Researcher: This site on a bacterial polyketide cyclase mixes greasy phenylalanines and methionines with glutamates and exposed loop backbone. A binder has to cover the nonpolar surface while leaving the polar groups with partners or water.

The target sequence is: MTEANEFVYTRVLDAPRELVFKVWSEVEHLKNWWGPVGLELGIAKLDFRPGGIFHYNMRSPEGDVMWGRFVYREIIAPEKIVFINSFSNEEGDAVRAPFSAEFPIEILNTVSFIENEGKTTLTLRGAPLNATEEELIFYSGMFESMEQGFGGTFDQLAEYLTKV

The starting nanobody is: ELQLVESGGGLVQAGGSLTVSCAASGFTLSDYYMGWSRQAPGKERELVAGIFRNGLKFYADTVKGRFTISRDNAKNTLYLQMNSLKPEDTAMYYCARGRGDDPYSFAIFSYWGQGTQVTVSG

Structure prediction before any mutation:
């Protein structure tokens, strides 16, 4: 059980797989749903290809700013997107999370899409890269929080999909 | 109504100690990532310490080994014990509640108190 360091989140979306995949692949879509509830996508640059980078900030109503980035590793349209997820600075470098010295700097995320009867099952997986034992323990200790957070983000996705 | 009220700030000599506290009302403090941030004049706000729902703690490198975050769930109160204080620790100290949606949102707090001033002379 201590080796189980993969986060898994699954969501059924009432939309065809081609559409769900599309709204992950374009910044004009991402800005409407990506990110924590109550935050707004601000600056965003997207190069949606293997080796490309999505570099963005999230802004709170209070004026606080957080930077993040994806470095894409694999894109199989409309089935799968694989990327390295991290916090970043404004220059686009990966940085350690500001809230924890033990949260892994880089997480390999795999997002897969399976369509059945006009609905799409989205599965998000997260596995720390090159993480220390302390980082793995901390990451696994965060699973409940991550489930709550991605639940909120994917509520925003589900709502956005009703409008596209 | 959600409130965060900081207290315990003041003037202290370099090398001294001070504890600030934050009384929370309108929510259960232990259900959220809670933090202490500080802002010196002309500088951006800096998260210096945090405590997760499961009790894990974070400290910024600038305060690690000198500051201790803790909470008293029965009193719904968050604490920051500050030891070996330096003039550079002079700032308004704010209690803050995280959004609690996912790890990536913990970097941005959703609610703030009015702050308590800590001034370190010497």
């Amino acid at each position: 059980m201590t080796e189980a360091n993969e986060f898994v989140y699954t969501r059924v979306l009432d939309a065809p797989r081609e559409l769900v995949f599309k709204v992950w692949s374009e910044v004009e879509h991402l800005k409407n749903w990506w990110g924590p509830v109550g935050l707004e996508l601000g600056i965003a640059k997207l190069d949606f290809r293997p080796g490309g980078i999505f570099h963005y900030n999230m802004r709170s109503p209070e004026g606080d700013v957080m930077w993040g980035r994806f470095v894409y590793r694999e894109i199989i349209a409309p089935e799968k997107i694989v990327f390295i997820n991290s916090f970043s600075n404004e220059e686009g470098d990966a940085v350690r999370a500001p809230f924890s010295a033990e949260f892994p700097i880089e997480i390999l995320n795999t997002v897969s899409f399976i369509e059945n009867e006009g609905k799409t099952t989205l599965t998000l997986r997260g596995a720390p890269l090159n993480a220390t034992e302390e980082e793995l323990i901390f990451y696994s200790g965060m699973f409940e929080s991550m489930e709550q957070g991605f639940g909120g983000t994917f509520d925003q996705l589900a709502e956005y999909l009703t409008k596209v | 109504e959600l409130q965060l009220v900081e207290s315990g700030g003041g003037l202290v000599q370099a090398g001294g100690s001070l504890t600030v506290s934050c009384a929370a009302s309108g929510f259960t403090l232990s259900d959220y990532y809670m933090g202490w941030s500080r802002q010196a004049p002309g500088k951006e706000r800096e998260l210096v310490a945090g405590i997760f729902r499961n009790g894990l703690k974070f400290y910024a490198d600038t305060v690690k080994g000198r500051f201790t975050i803790s909470r008293d769930n029965a009193k719904n109160t968050l604490y920051l014990q500050m030891n070996s204080l330096k003039p550079e620790d002079t700032a308004m100290y704010y209690c803050a509640r995280g959004r609690g949606d996912d790890p990536y949102s913990f970097a941005i707090f959703s609610y703030w108190g009015q702050g308590t001033q800590v001034t370190v002379s010497g």

Modeller: Every structure and binding outcome here comes from computation, and none from measurement. Residues are numbered sequentially along each chain, without an antibody numbering scheme. Swaps are always in the binder, and each candidate is compared with the working design, the best one so far.

Researcher: Take R99I, I108L and S110A in CDR3. R99 lies against target L39 and forms a salt bridge with target E62, which S110 grazes. I108 covers target L39, M58 and D64 through M66. How does this candidate rank?

Modeller: Probably below the start in predicted binding, so the start stays. No reliable bound arrangement emerges. Losing the salt bridge may contribute, but the swaps cannot be separated.

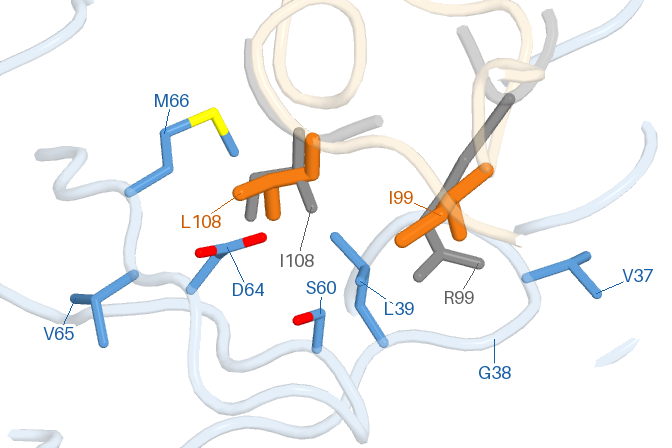
I108L and R99I are shown near target L39, D64 and M66, with old side chains gray, new ones orange and target residues blue. Throughout, dashed lines are the polar contacts of just the one model drawn; the discussion ignores those that don't recur across predictions.

Researcher: What does P103V do? This CDR3 proline rests on target F99, F103 and M146.

Modeller: Nothing, as predicted binding is about the same, and proline stays. Valine keeps those contacts, adds target M142 and hydrogen-bonds through its backbone to target S145. Another small nonpolar residue apparently serves equally well.

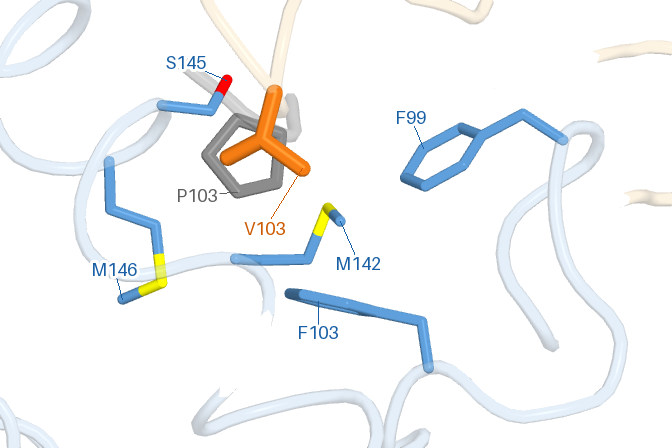
P103V is shown with target F99, F103, M142 and M146.

Researcher: How would you characterise P103R, replacing the same proline?

Modeller: Strongly unfavourable: predicted binding suffers badly. The binder cannot be placed with confidence, plausibly because a charge is costly among nonpolar side chains.

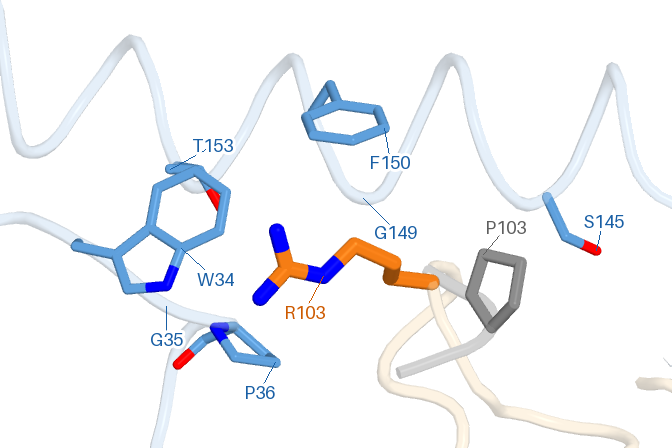
P103R is shown near target W34, P36 and F150.

Researcher: Where does R53Y rank? In CDR2, R53 forms a salt bridge with target E144 and a hydrogen bond with target Q148.

Modeller: Far below the working design in predicted binding, with no dependable structure. Tyrosine cannot supply a positive charge to the glutamate, which likely matters.

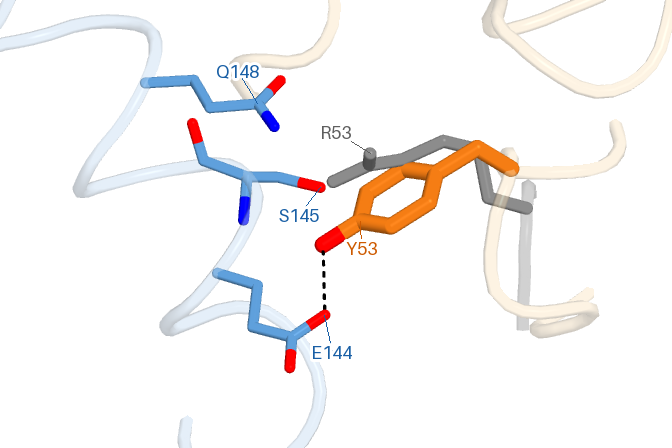
R53Y is shown beside target E144, S145 and Q148.

Researcher: What follows from combining F52R, R53Y and D102M? Besides R53's polar contacts, this involves F52 against target F99, F138 and M142, and D102 against target G149.

Modeller: A steep predicted decline, and no trustworthy complex. R53Y alone already does comparable harm, so this says little about the other swaps.

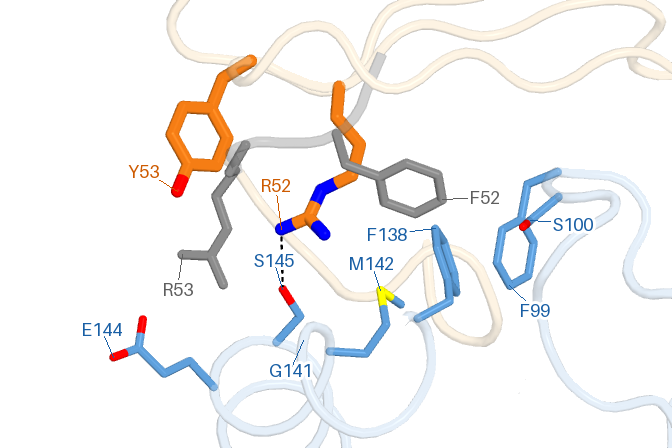
F52R and R53Y are shown with target F99, F138, M142 and E144.

Researcher: And the effect of F52E, R53K and F58L? All sit in CDR2, where F52 meets that nonpolar patch, R53 pairs with target E144, and F58 touches target F99 and S100.

Modeller: Unfavourable: binding is expected to suffer. The placement is uncertain. Lysine preserves the charge, so glutamate facing a greasy patch is a reasonable suspect, though it is not isolated.

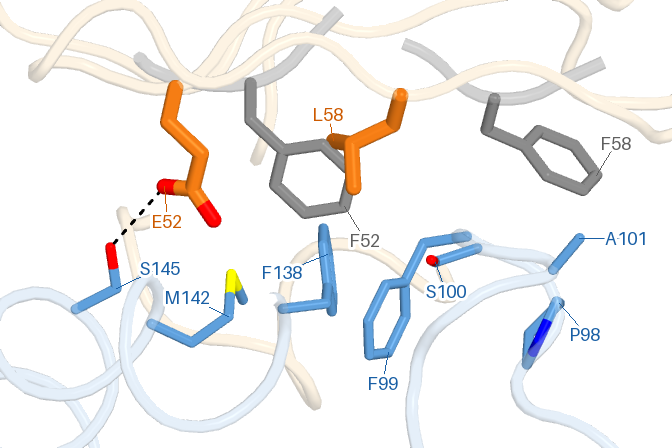
F58L and F52E are shown near target F99, S100, F138 and M142.

Researcher: How does F58A rank, removing the ring that lies on target F99 and S100?

Modeller: Far above the start in predicted binding, and it becomes the working design. Alanine keeps both contacts and reaches target F138. Binder Y59 gains a backbone-to-backbone hydrogen bond with target A101, and binder L47 and L56 reach target P98 and M142 respectively, although binder Y33 no longer rests on target F99. The smaller side chain seems to let the target loop come closer.

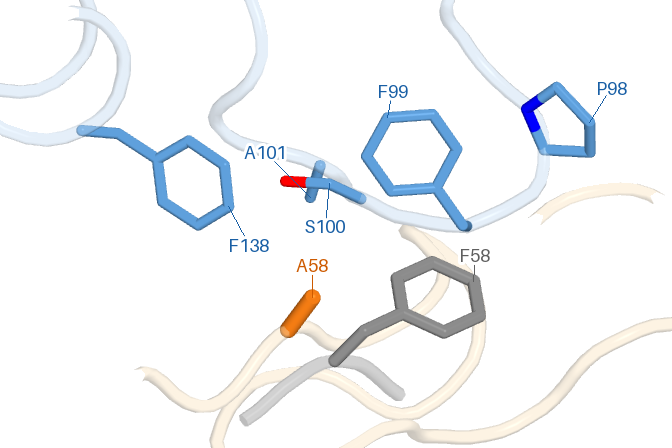
F58A is shown with target P98, F99, S100, A101 and F138.

Researcher: What is the consequence of A58H, where alanine now touches target F99, S100 and F138?

Modeller: A large predicted decline. Histidine keeps those neighbours and hydrogen-bonds to the backbone of target F99, but the binder loses L47's contact with target P98 and Y59's bond to target A101. Its bulk probably holds the loop away again.

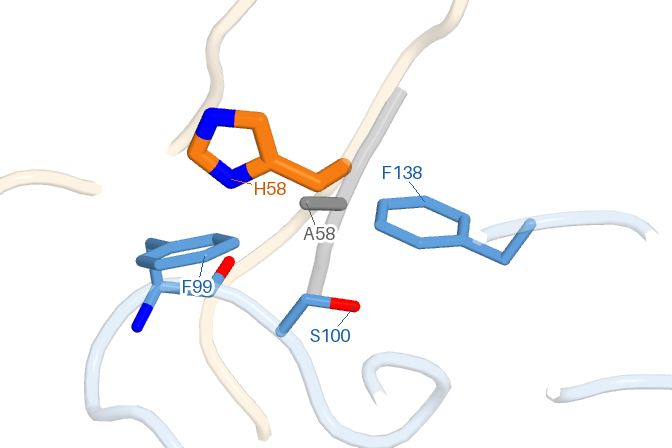
A58H is shown against target F99, S100 and F138.

Researcher: Characterise A58M, Y59F and Y104T. A58 and Y59 hold that loop, while Y104 in CDR3 contacts target P36, M66 and F87 and hydrogen-bonds to target N85.

Modeller: Very unfavourable for computed binding. Binder M58 loses target F138, F59 makes no lasting contact, and T104 retains only target P36. Crowding at 58 and the missing ring at 104 could both contribute.

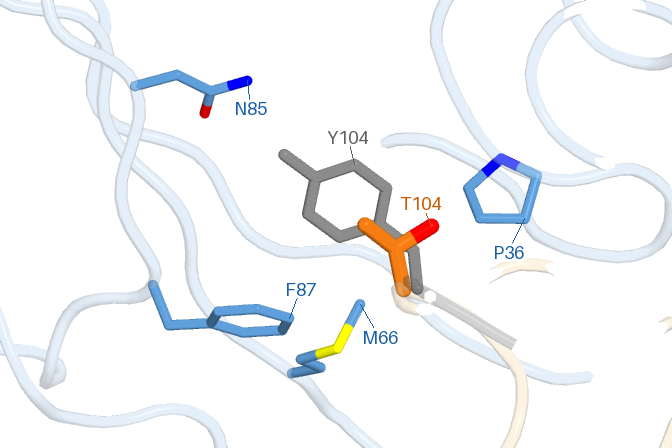
Y104T is shown with target P36, M66, N85 and F87.

Researcher: Where do L56Y, D101S and F109H place? L56 sits on target F138, G141 and M142, D101 hydrogen-bonds to target S145, and F109 skims target D64.

Modeller: Far below the working design in the predictions. Without a credible bound structure the cause is open, though tyrosine may crowd the patch that leucine fits.

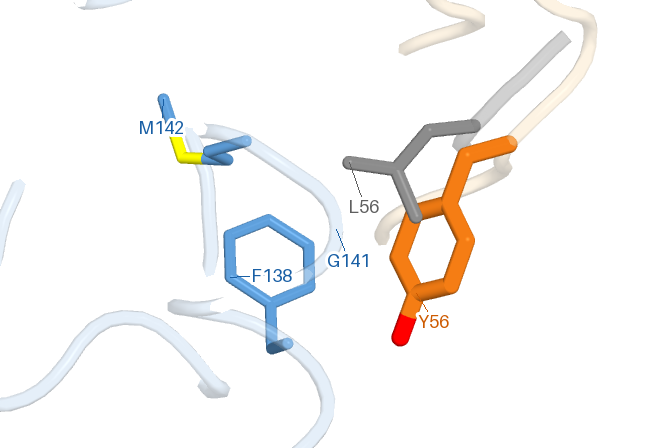
L56Y is shown beside target F138, G141 and M142.

Researcher: What difference does S110Y make? This CDR3 serine only brushes target E62.

Modeller: Essentially none to predicted binding, so serine stays. Tyrosine also just brushes that glutamate, and binder R99 loses contact with target L39. The position seems peripheral enough to accept a ring.

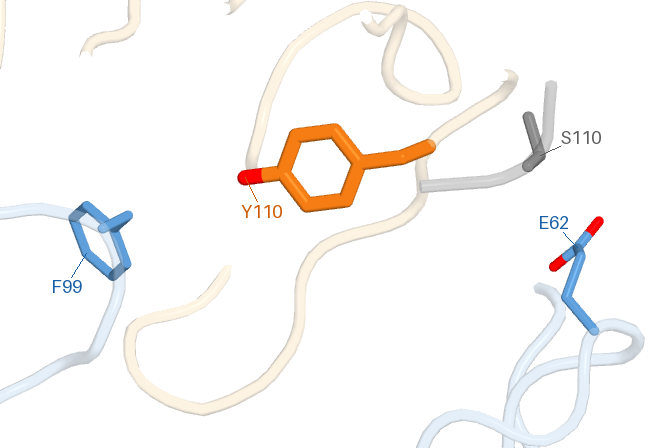
S110Y is shown with target E62 and F99.

Researcher: What is the effect of Y59H, D102L and P103W? Y59 bonds to the backbone of target A101, D102 touches target P36 and G149, and P103 meets target F99, F103, M142 and M146.

Modeller: Favourable: predicted binding improves, and all three enter the working design. H59 keeps the backbone bond and adds backbone and side-chain hydrogen bonds to target E102, which loses its salt bridge with binder K64. L102 grazes target S145, and W103 lies on target G149. The new hydrogen bonds may help, but this candidate cannot apportion credit.

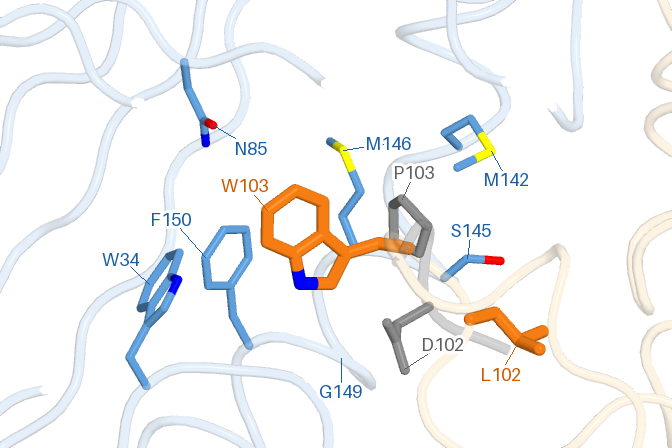
P103W and D102L are shown near target W34, M142, S145 and G149.

Researcher: How does S110Y rank on this background, where the serine has no persistent target contact?

Modeller: Above the working design in predicted binding, so it is carried forward. Tyrosine itself hardly reaches target E62, but binder R99 gains a hydrogen bond to the backbone of target V37, and binder Y104 settles against target M66 and F87. Since the swap was neutral earlier, the benefit is probably indirect and depends on the surrounding CDR3.

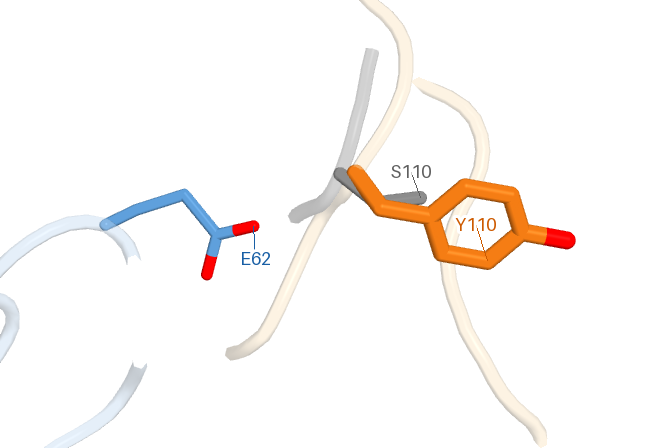
S110Y is shown beside target E62.

Researcher: A verdict on G100L? This CDR3 glycine lightly touches target S145 and Q148.

Modeller: Decline, by prediction. Leucine finds no stable partner, and binder L47, Y104 and F106 lose target P98, F87 and F99 respectively. Glycine may permit a loop shape that leucine disfavours.

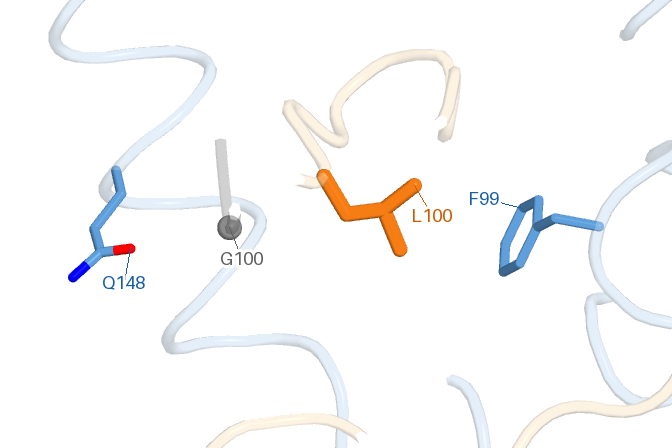
G100L is shown with target F99 and Q148.

Researcher: How would you describe L56V, shortening the CDR2 leucine on target F138, G141 and M142?

Modeller: Unfavourable: modelled binding weakens. Valine loses target M142, and binder Y104 shifts from target M66 and F87 to target N109 and F150. Leucine's extra reach appears useful.

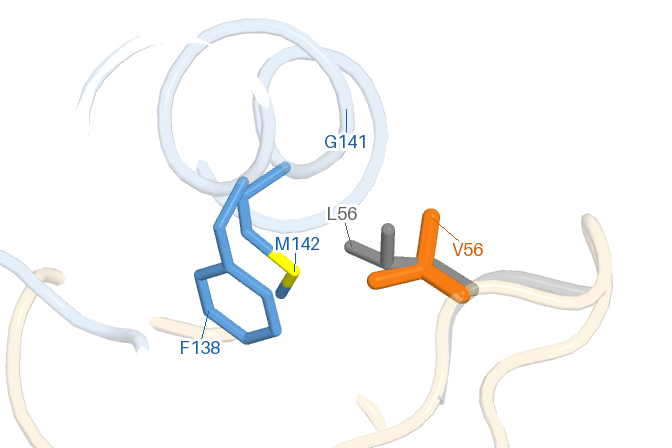
L56V is shown against target F138, G141 and M142.

Researcher: Rank H59Y, W103P and F109M together. H59 bonds to target A101 and E102. W103 now contacts target W34, G149 and F150 and hydrogen-bonds to target T153, while F109 skims target E62.

Modeller: Below the working design in predicted binding. Y59 keeps only the backbone bonds, P103 loses target W34 and T153 while picking up target P36, and M109 has no steady partner. Either reversion could be responsible.

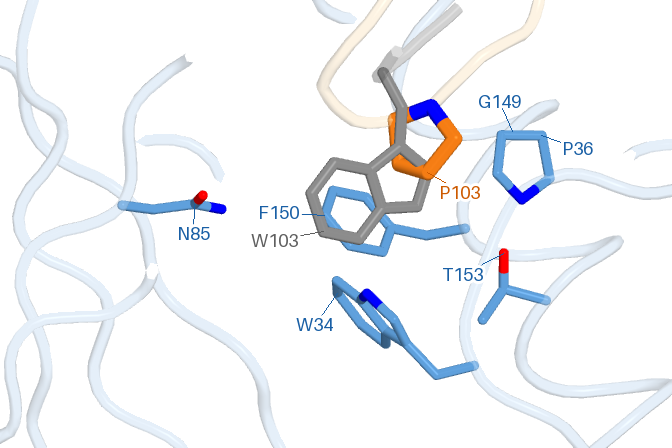
W103P is shown with target W34, P36, F150 and T153.

Researcher: What comes of H59Y alone, replacing the histidine bonded to target A101 and E102?

Modeller: A sharp predicted decline. Tyrosine keeps the bond to target A101 but loses those to target E102, and the returning salt bridge from binder K64 does not compensate. Histidine's compact polar ring likely suits that glutamate. The contacts do not clearly explain why this swap costs more alone than in the previous combination.

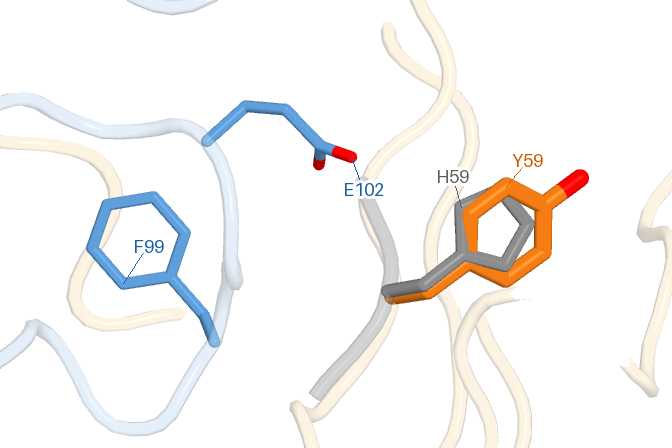
H59Y is shown near target F99 and E102.

Researcher: Characterise F106M, where the CDR3 phenylalanine leans on target F99.

Modeller: Neutral: predicted binding is about unaltered, and phenylalanine stays. Methionine touches the same residue, suggesting that nonpolar contact suffices without a ring.

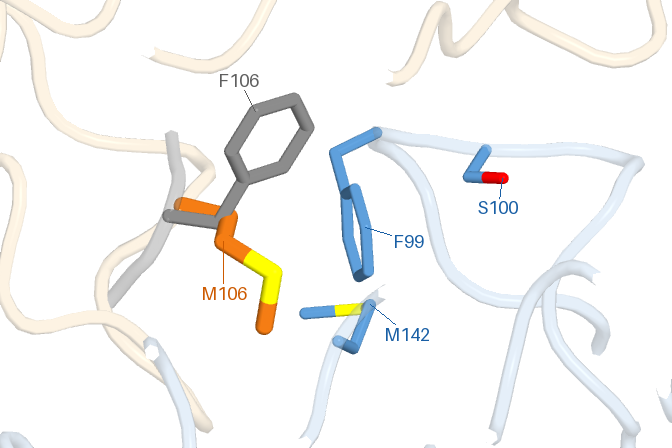
F106M is shown with target F99, S100 and M142.

Researcher: Which design ranks highest overall?

Modeller: The one carrying F58A, Y59H, D102L, P103W and S110Y. Its predicted binding is far better than the start's, and its interface is modelled with confidence.

Its sequence is: ELQLVESGGGLVQAGGSLTVSCAASGFTLSDYYMGWSRQAPGKERELVAGIFRNGLKAHADTVKGRFTISRDNAKNTLYLQMNSLKPEDTAMYYCARGRGDLWYSFAIFYYWGQGTQVTVSG

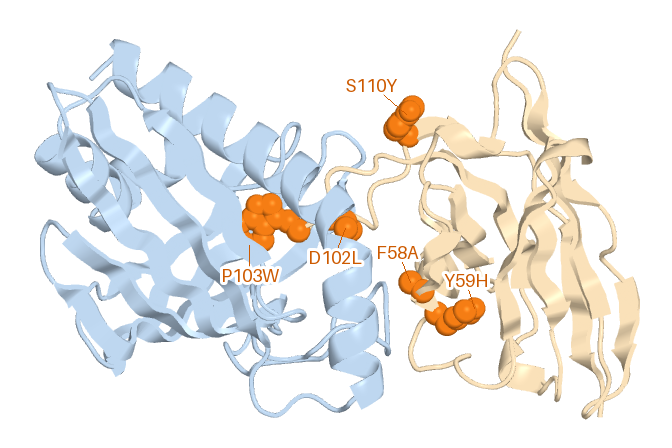
The whole final complex is shown with the target pale blue, the binder pale orange and the side chains that differ from the start as orange spheres.

Researcher: So what does this target want from a binder?

Modeller: The predictions favour a close fit to the target loop from P98 to E102, with a tiny side chain at binder position 58 and histidine at 59 to bond with the glutamate. They also favour leucine at binder 56, reaching target F138 and M142, and arginine at 53, opposite target E144. Single swaps support each of these.

In CDR3, the favoured design sets L102 against target M142 and M146, W103 against target W34 and F150, and Y104 against target M66 and F87, with both rings also making hydrogen bonds. Their individual worth is less certain, as is that of binder F52 and I108, because these residues come or go only in combinations. Binder position 106 accepts phenylalanine or methionine, and tyrosine at 110 helps only in the later background.

On the binder, the predictions argue against bulk at 58, tyrosine at 53 or 59, shortening 56 to valine, arginine at 103, and leucine in place of glycine at 100.